Minibinder design against a SipL SPOCS domain-containing protein from Bacillota

Target sequence: MLRNFVDIIGIADASSFPTLLPTNPNTEYIVEEKLTIPQEKPDVEQINTVLIEAKVTDSRVIPTPVGLKIVVDGELKQKIIYTANVPEQSVHSVLYVEPFCTFIEVPLKLPAGTNTLQLLQTLGITLNDVLVGKPNVLIEDVTVSLLDPRTIEKCTVLFIWATLNSALSSVLG

Starting binder sequence: MKKPEEYSKEEKQAVLDYLDSLTEPTIMQLGDLMEKILNYFGAGEEGNKYFKKLEALKKRALKLQAKANQ

Predicted starting complex, target first:
Amino acid sequence: MLRNFVDIIGIADASSFPTLLPTNPNTEYIVEEKLTIPQEKPDVEQINTVLIEAKVTDSRVIPTPVGLKIVVDGELKQKIIYTANVPEQSVHSVLYVEPFCTFIEVPLKLPAGTNTLQLLQTLGITLNDVLVGKPNVLIEDVTVSLLDPRTIEKCTVLFIWATLNSALSSVLG
Amino acid sequence: MKKPEEYSKEEKQAVLDYLDSLTEPTIMQLGDLMEKILNYFGAGEEGNKYFKKLEALKKRALKLQAKANQ
């Protein structure tokens, strides 16, 4: 039986995306990969399933001349299940871990002669107080194709957002 | 790697018991199970039957992943 497309598990359901407030700065990021089948595993006849998880592994807030930037580190953990091009048509899987790093821009309304750190001090918060919790990541979309029997091309679209301390609400900008 | 008919009834039942035992799977655990179903039962009618049983688990795994990312 011929399958028409790959089953992809890990794309976020529409209900999982937040209703964004001004205190939820966000960005989208694309991870493009060429994934090679390990030498000890057989050639691919058909990709059956791609399972993918994204997580934030670290974040840090830096001051900039125009506001703040939230640097976000994360990982894609993904398992590809495929039918091998061998007489048995056996099923195999490969696990891939791919790090990513991006940032979220947070422009601030800076009064004349005031830098970002001075503005935070006026608001009574430090850089460590900027974020409420860690940033979040969800997978918006995944595309996958078989370039050759040993190479899989995959493109993953990420949605990343954070929650800012409400003290920043009046100065977002 | 074995054909589906080469696995014993006991080996196949262990896969089904594992399927029945999962209540809060990770997406990676779901993948391990899907691979086993394809190898032990095939991609035909029987394998597809057990994949259909996985639908609720897929939805739960996605919800758990989304919650863990907050």

All structures and binding effects here are computed, and however plausible, none has been measured.

1. Bottom line on serine in place of the binder's Thr26 and glycine in place of Ile27: much poorer predicted binding. In the starting design, Ile27 of helix 2 rests against the target's Leu51 and Glu53, while Thr26 only grazes Glu53. The variant cannot be placed reliably on the target. Glycine removes a hydrophobic side chain and may loosen the helix, though serine could share the blame.

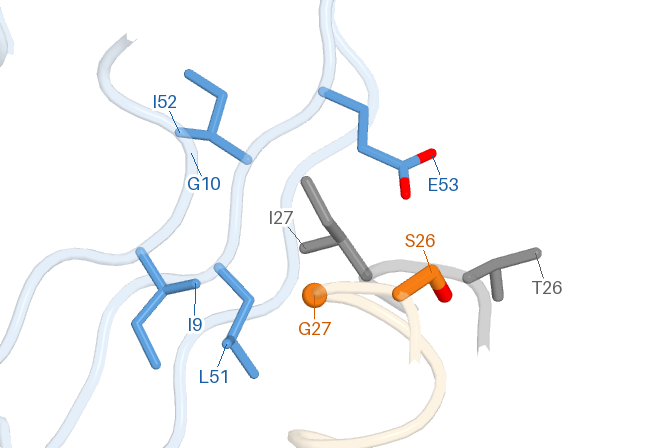
Gly27 and Ser26 near the target's Ile9, Leu51 and Glu53, with old side chains gray, new ones orange and target residues blue. The close-ups each come from a single predicted structure, whose polar contacts are dashed; the text follows the consensus of the predictions, so the two can differ.

2. In simulations, a variant with glutamine in place of Lys3, alanine in place of Met34 and aspartate in place of Glu35 is predicted to bind far less favorably than the current lead, still the starting design. Met34 normally covers the target's Ile9 and Thr49, and Glu35 hydrogen-bonds to its Ser93; Lys3 makes little contact. No dependable complex emerges, perhaps because both shortened helix 2 side chains fall short of their partners.

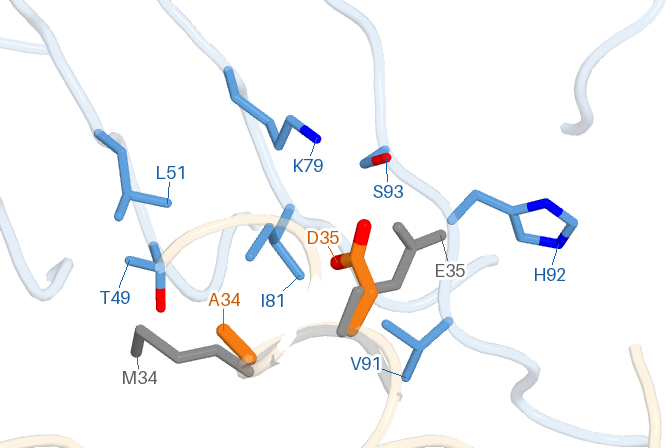
Asp35 and Ala34, overlaid on the earlier design's pose, near the target's Thr49, Val91 and Ser93.

3. With leucine in place of Met28 and proline in place of Ala66, modelled binding drops sharply. Met28 lies across the target's Leu51, Ile52, Glu53, Lys77 and Lys79, whereas leucine reaches just Lys77 and Leu95. Branched leucine may fit this strand surface less well than flexible methionine. Proline may also distort helix 3, where the binder's Gln65 loses its hydrogen bond to the target's Ala54.

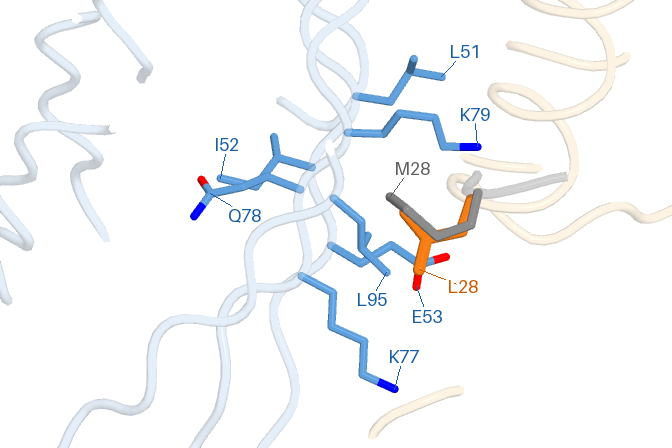
Leu28 in place of methionine, with the target's Leu51, Glu53, Lys77 and Leu95.

4. A variant with valine in place of Leu30 and alanine in place of Leu38 is predicted to perform on par with the current lead and is not kept. Val30 retains the target's Leu51 but loses Ile9, and Ala38 still touches its Val91. The binder's Met34 picks up the target's Leu51 and Ile81, which may offset the trimming.

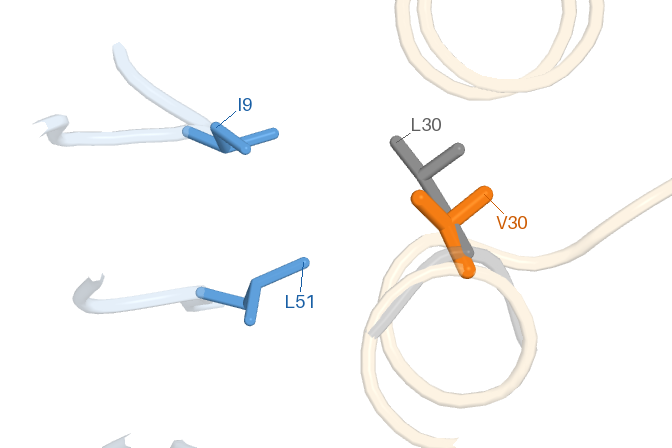
Val30 in place of leucine, beside the target's Ile9 and Leu51.

5. Bottom line on serine in place of Asp32 and isoleucine in place of Leu38: poorer predicted binding. The salt bridge from Asp32 to the target's Lys79 becomes a hydrogen bond, while Ile38 keeps contact with the target's Val91. Losing the charge pair is a plausible cause, although isoleucine's branching near the backbone may also suit the helix less well.

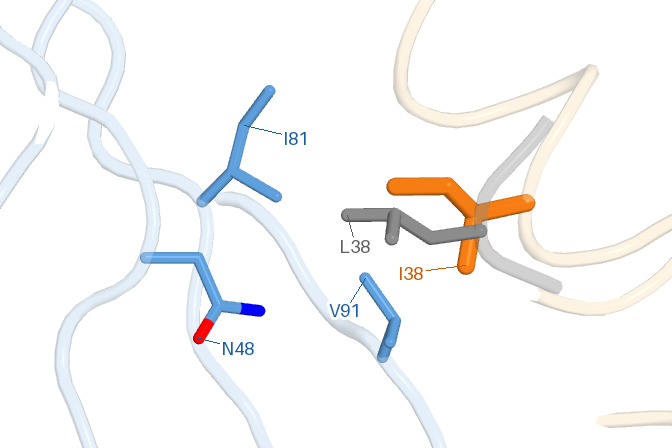
Ile38 in place of leucine, near the target's Asn48, Ile81 and Val91.

6. In simulations, the variant with glycine in place of Met1 and glutamine in place of Ala43 is predicted to bind more favorably and becomes the current lead. Ala43, in the loop after helix 2, has no lasting contact. Glutamine is long enough to hydrogen-bond to the target's Thr83 and Gln89 backbone and to lean on Val91. These additions probably outweigh the contact with the target's Ser90 that mostly goes with Met1.

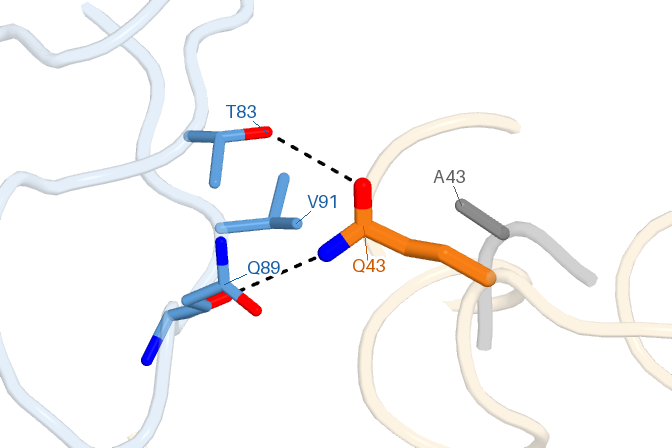
Gln43 in place of alanine, with the target's Thr83, Gln89 and Val91.

7. With asparagine in place of Ile27 and aspartate in place of Gln43, modelled binding falls steeply, and the binder's position becomes uncertain. Asparagine puts a polar group where isoleucine meets the target's hydrophobic Leu51. Aspartate is shorter than glutamine and cannot donate the same hydrogen bonds. Either swap could be responsible.

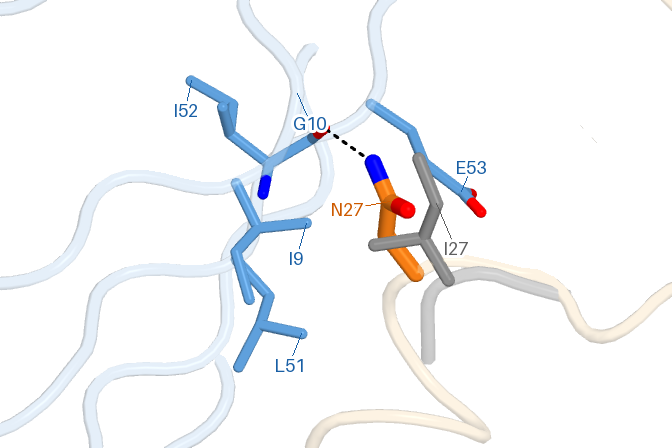
Asn27 in place of isoleucine, near the target's Ile9, Leu51 and Glu53.

8. A variant with glutamine in place of Met28 and glycine in place of Gln43 performs far worse than the current lead in the model. Gln28 only brushes the target's Glu53, Lys77 and Lys79, suggesting that methionine's length is not enough without its nonpolar character. Gly43 forms a backbone hydrogen bond with the target's Val91 but gives up the bonds to Thr83 and Gln89.

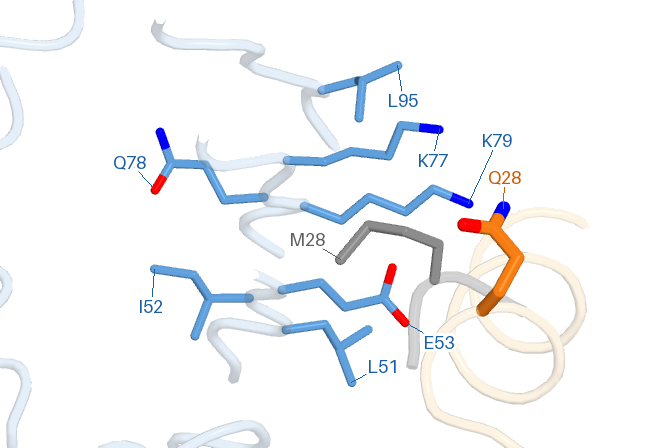
Gln28 in place of methionine, with the target's Glu53, Lys77 and Lys79.

9. Bottom line on valine in place of Ile27 and phenylalanine in place of Gly31: much poorer predicted binding, with no trustworthy binding mode. Gly31 sits on the contact face of helix 2, just skimming the target's Leu51, Lys79 and Ile81, so a ring probably has no room there. Valine's shorter reach toward that same Leu51 may contribute.

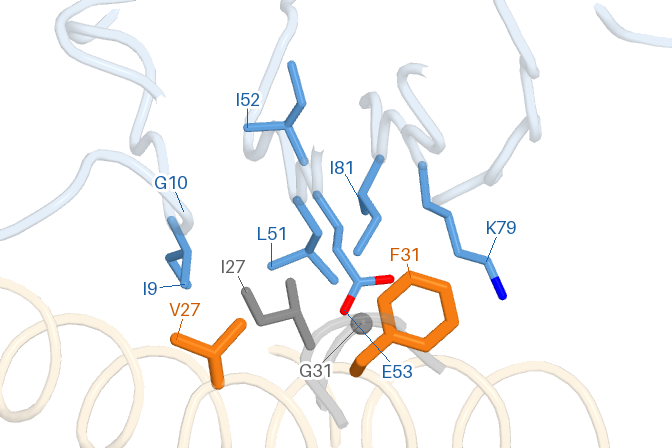
Val27 and Phe31, with the target's Leu51, Glu53, Lys79 and Ile81.

10. In simulations, the variant with glutamine in place of Gly1 and arginine in place of Gln65 is predicted to bind less favorably than the current lead. Gln1 gains contacts with the target's Val91 and His92, and Arg65 meets its Glu53 and Ala54 as glutamine does. The binder's Asn69 loses a hydrogen bond to that alanine, but the contacts do not clearly explain the decline.

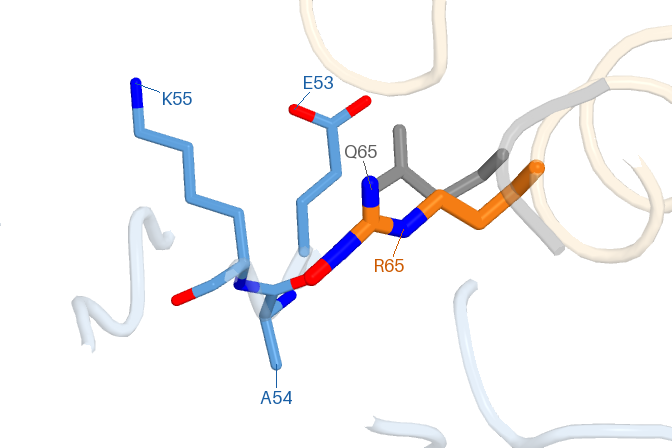
Arg65 in place of glutamine, beside the target's Glu53, Ala54 and Lys55.

11. With arginine in place of Lys12, tyrosine in place of Gln65 and lysine in place of Ala66, modelled binding rises, and this variant becomes the current lead. Tyr65 preserves the contact with the target's Glu53 and the hydrogen bond to its Ala54 backbone, possibly offering a broader, stiffer surface. Lys66 now rests against the target's Ser16, while Arg12 stays off the interface. Other contacts disappear, including the salt bridge from the binder's Lys58 to the target's Asp7, so the source of the gain is unclear.

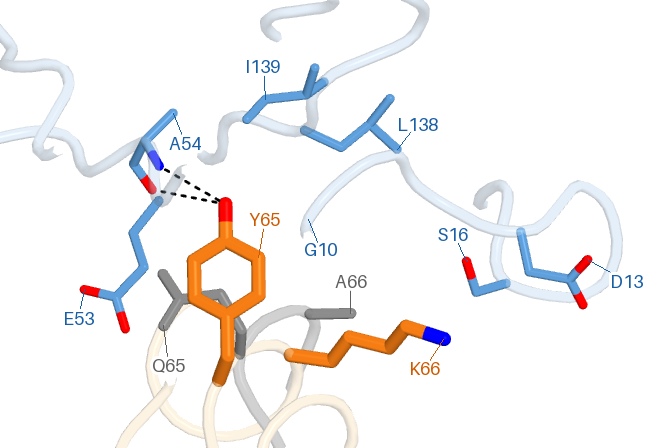
Tyr65 and Lys66, with the target's Asp13, Ser16, Glu53 and Ala54.

12. A variant with lysine in place of Met28, aspartate in place of Gln43 and serine in place of the binder's Phe51 is predicted to perform far worse than the current lead, and its placement is unreliable. Lys28 would bring positive charge beside the target's Lys77 and Lys79. Aspartate may not sustain the hydrogen bonds Gln43 now makes to the target's Asn48 and Thr83. Phe51 has no stable target contact but could support the binder's fold.

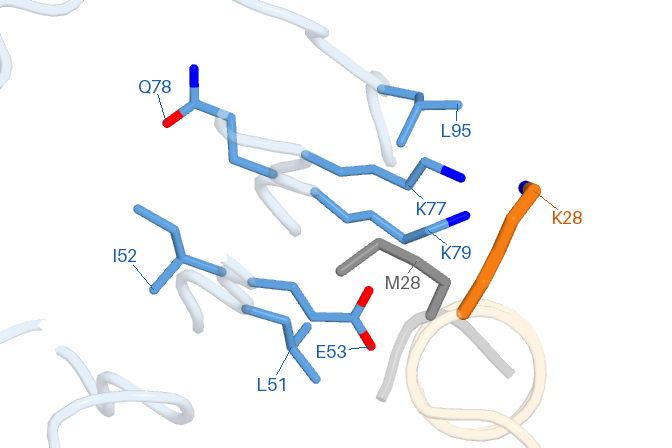
Lys28, overlaid on the earlier design's pose, near the target's Leu51, Lys77 and Lys79.

13. Bottom line on lysine in place of Gly1 and phenylalanine in place of Gln43: predicted binding is essentially unaffected, and the current lead stays. Phe43 trades the hydrogen bonds to the target's Asn48 and Thr83 for nonpolar contact with Val91. Lys1 reaches the target's Ser90 and His92 and hydrogen-bonds to the Val91 backbone. Gains and losses may cancel.

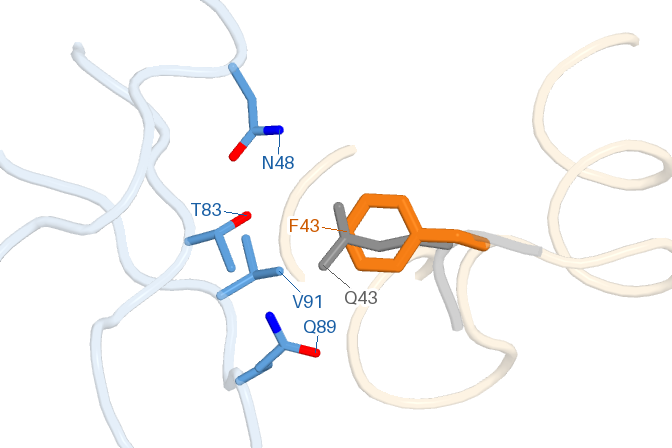
Phe43 in place of glutamine, near the target's Asn48, Thr83 and Val91.

14. In simulations, a variant with valine in place of Leu38, arginine in place of Tyr65 and lysine in place of Ala68 is predicted to bind far less favorably than the current lead. Val38 still touches the target's Val91, but neither Arg65 nor Lys68 holds a contact. Tyrosine's hold on the target's Glu53 and Ala54 is gone, as is the hydrogen bond from the binder's Asn69 to Ala54. The end of helix 3 appears to disengage.

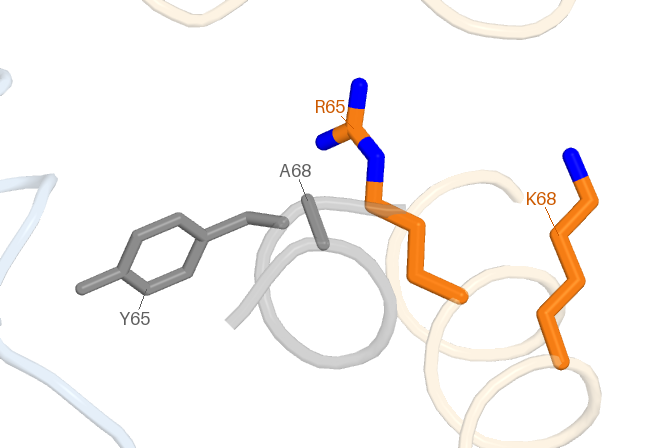
Arg65 and Lys68, with the old binder overlaid on the new pose and no target residue near enough to draw.

15. With glutamate in place of Asp20 and tryptophan in place of Leu38, modelled binding rises, making this the current lead. Where leucine meets only the target's Val91, the large indole ring also spans Asn48 and Ile81. Position 20 in helix 1 stays off the interface, so the wider coverage is the likelier explanation, though the swaps are not tested separately.

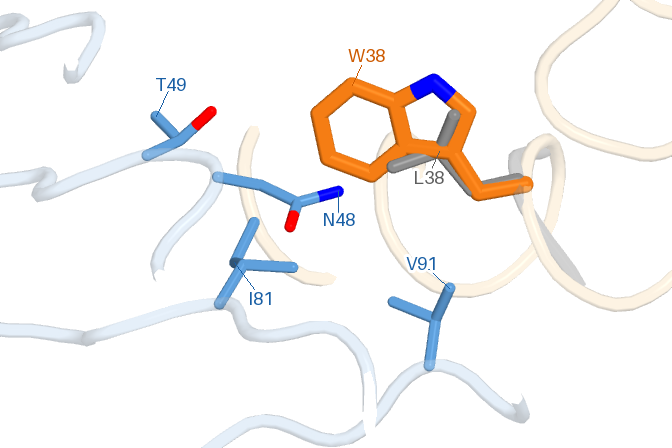
Trp38 in place of leucine, with the target's Asn48, Ile81 and Val91.

16. A variant with leucine in place of Met28 and lysine in place of Met34 performs far worse than the current lead in the model. Leu28 loses the target's Ile52 and Glu53 and a backbone hydrogen bond to Lys79. Lys34 gains a salt bridge to the target's Asp7 and hydrogen bonds to Asn48 and Thr49, but leaves Ile9, and the binder's Leu30 lets go of the target's Ile9 and Leu51. The new polar bonds apparently cannot repay the lost hydrophobic contact.

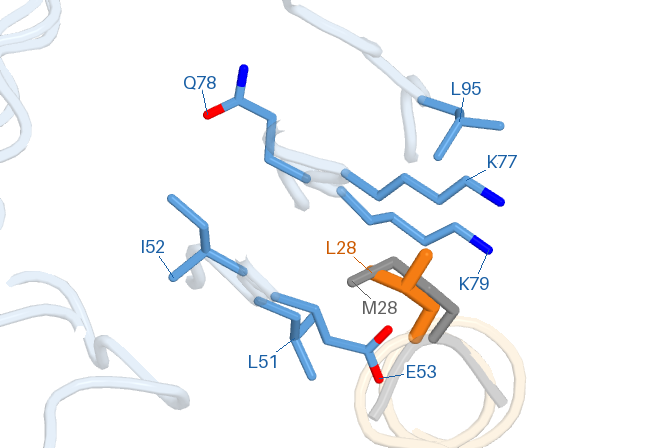
Leu28 in place of methionine, near the target's Leu51, Lys77 and Gln78.

17. Bottom line on methionine in place of Ile27, glutamate in place of Gln29 and alanine in place of Leu33: improved predicted binding, and all three are kept. Met27 shifts from the target's Leu51 to Ile9 and still touches Glu53, though without the backbone hydrogen bond. Met28 trades the target's Ile52 and Glu53 for contact with Lys79 and Leu95, and Met34 adds its Ile81. Positions 29 and 33 make no lasting contact. Methionine's flexibility may let helix 2 settle better, but no swap can be credited alone.

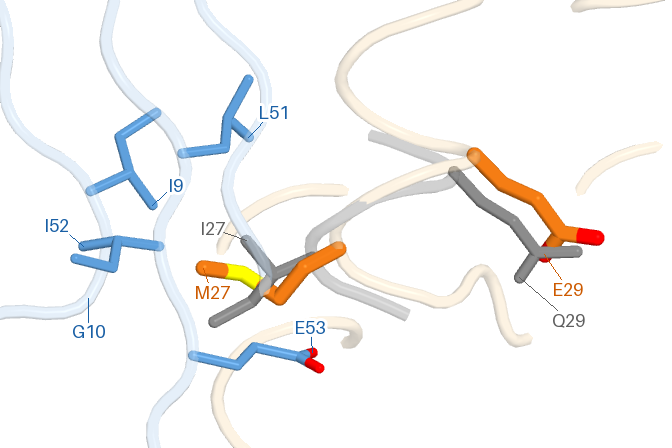
Met27 and Glu29, with the target's Ile9, Leu51 and Glu53.

Variant 17 is the best design overall, combining the swaps from variants 6, 11, 15 and 17. Its interface is modelled with confidence, and its predicted binding is far better than the starting design's.

Final binder sequence: GKKPEEYSKEERQAVLDYLESLTEPTMMELGDAMEKIWNYFGQGEEGNKYFKKLEALKKRALKLYKKANQ

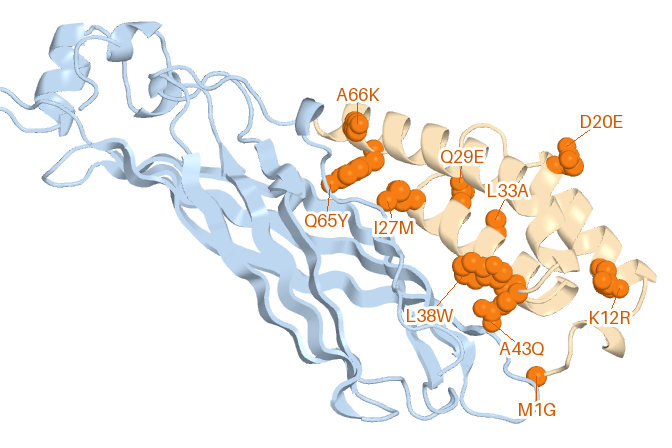
The whole final complex, with the target pale blue, the binder pale orange and side chains that differ from the start as orange spheres.

The predictions favor a binder whose helix 2 lays nonpolar side chains across the target's strands at Ile9, Leu51, Ile81 and Val91. That means methionine at binder positions 28 and 34, a sizeable hydrophobic residue at 27, probably tiny glycine at 31, and tryptophan at 38, where smaller residues can be tolerated but cover less.

Polar contacts border this patch. The binder's Asp32 pairs with the target's Lys79, Glu35 with Ser93, Asn39 with the Val91 backbone, and Gln43 with Asn48 and Thr83, although phenylalanine at 43 also appears acceptable. On helix 3, the models favor Tyr65 and Asn69 bonding to the target's Ala54 backbone, with Lys66 forming a salt bridge to its Asp13 in the final design.

The predictions argue against small or polar residues at binder position 27, leucine, glutamine or lysine at 28, bulk at 31, alanine or lysine at 34, shorter or uncharged replacements for the acids at 32 and 35, aspartate or glycine at 43, arginine at 65 and proline in helix 3. Each of these appears only alongside other swaps, so the individual warnings remain inferences.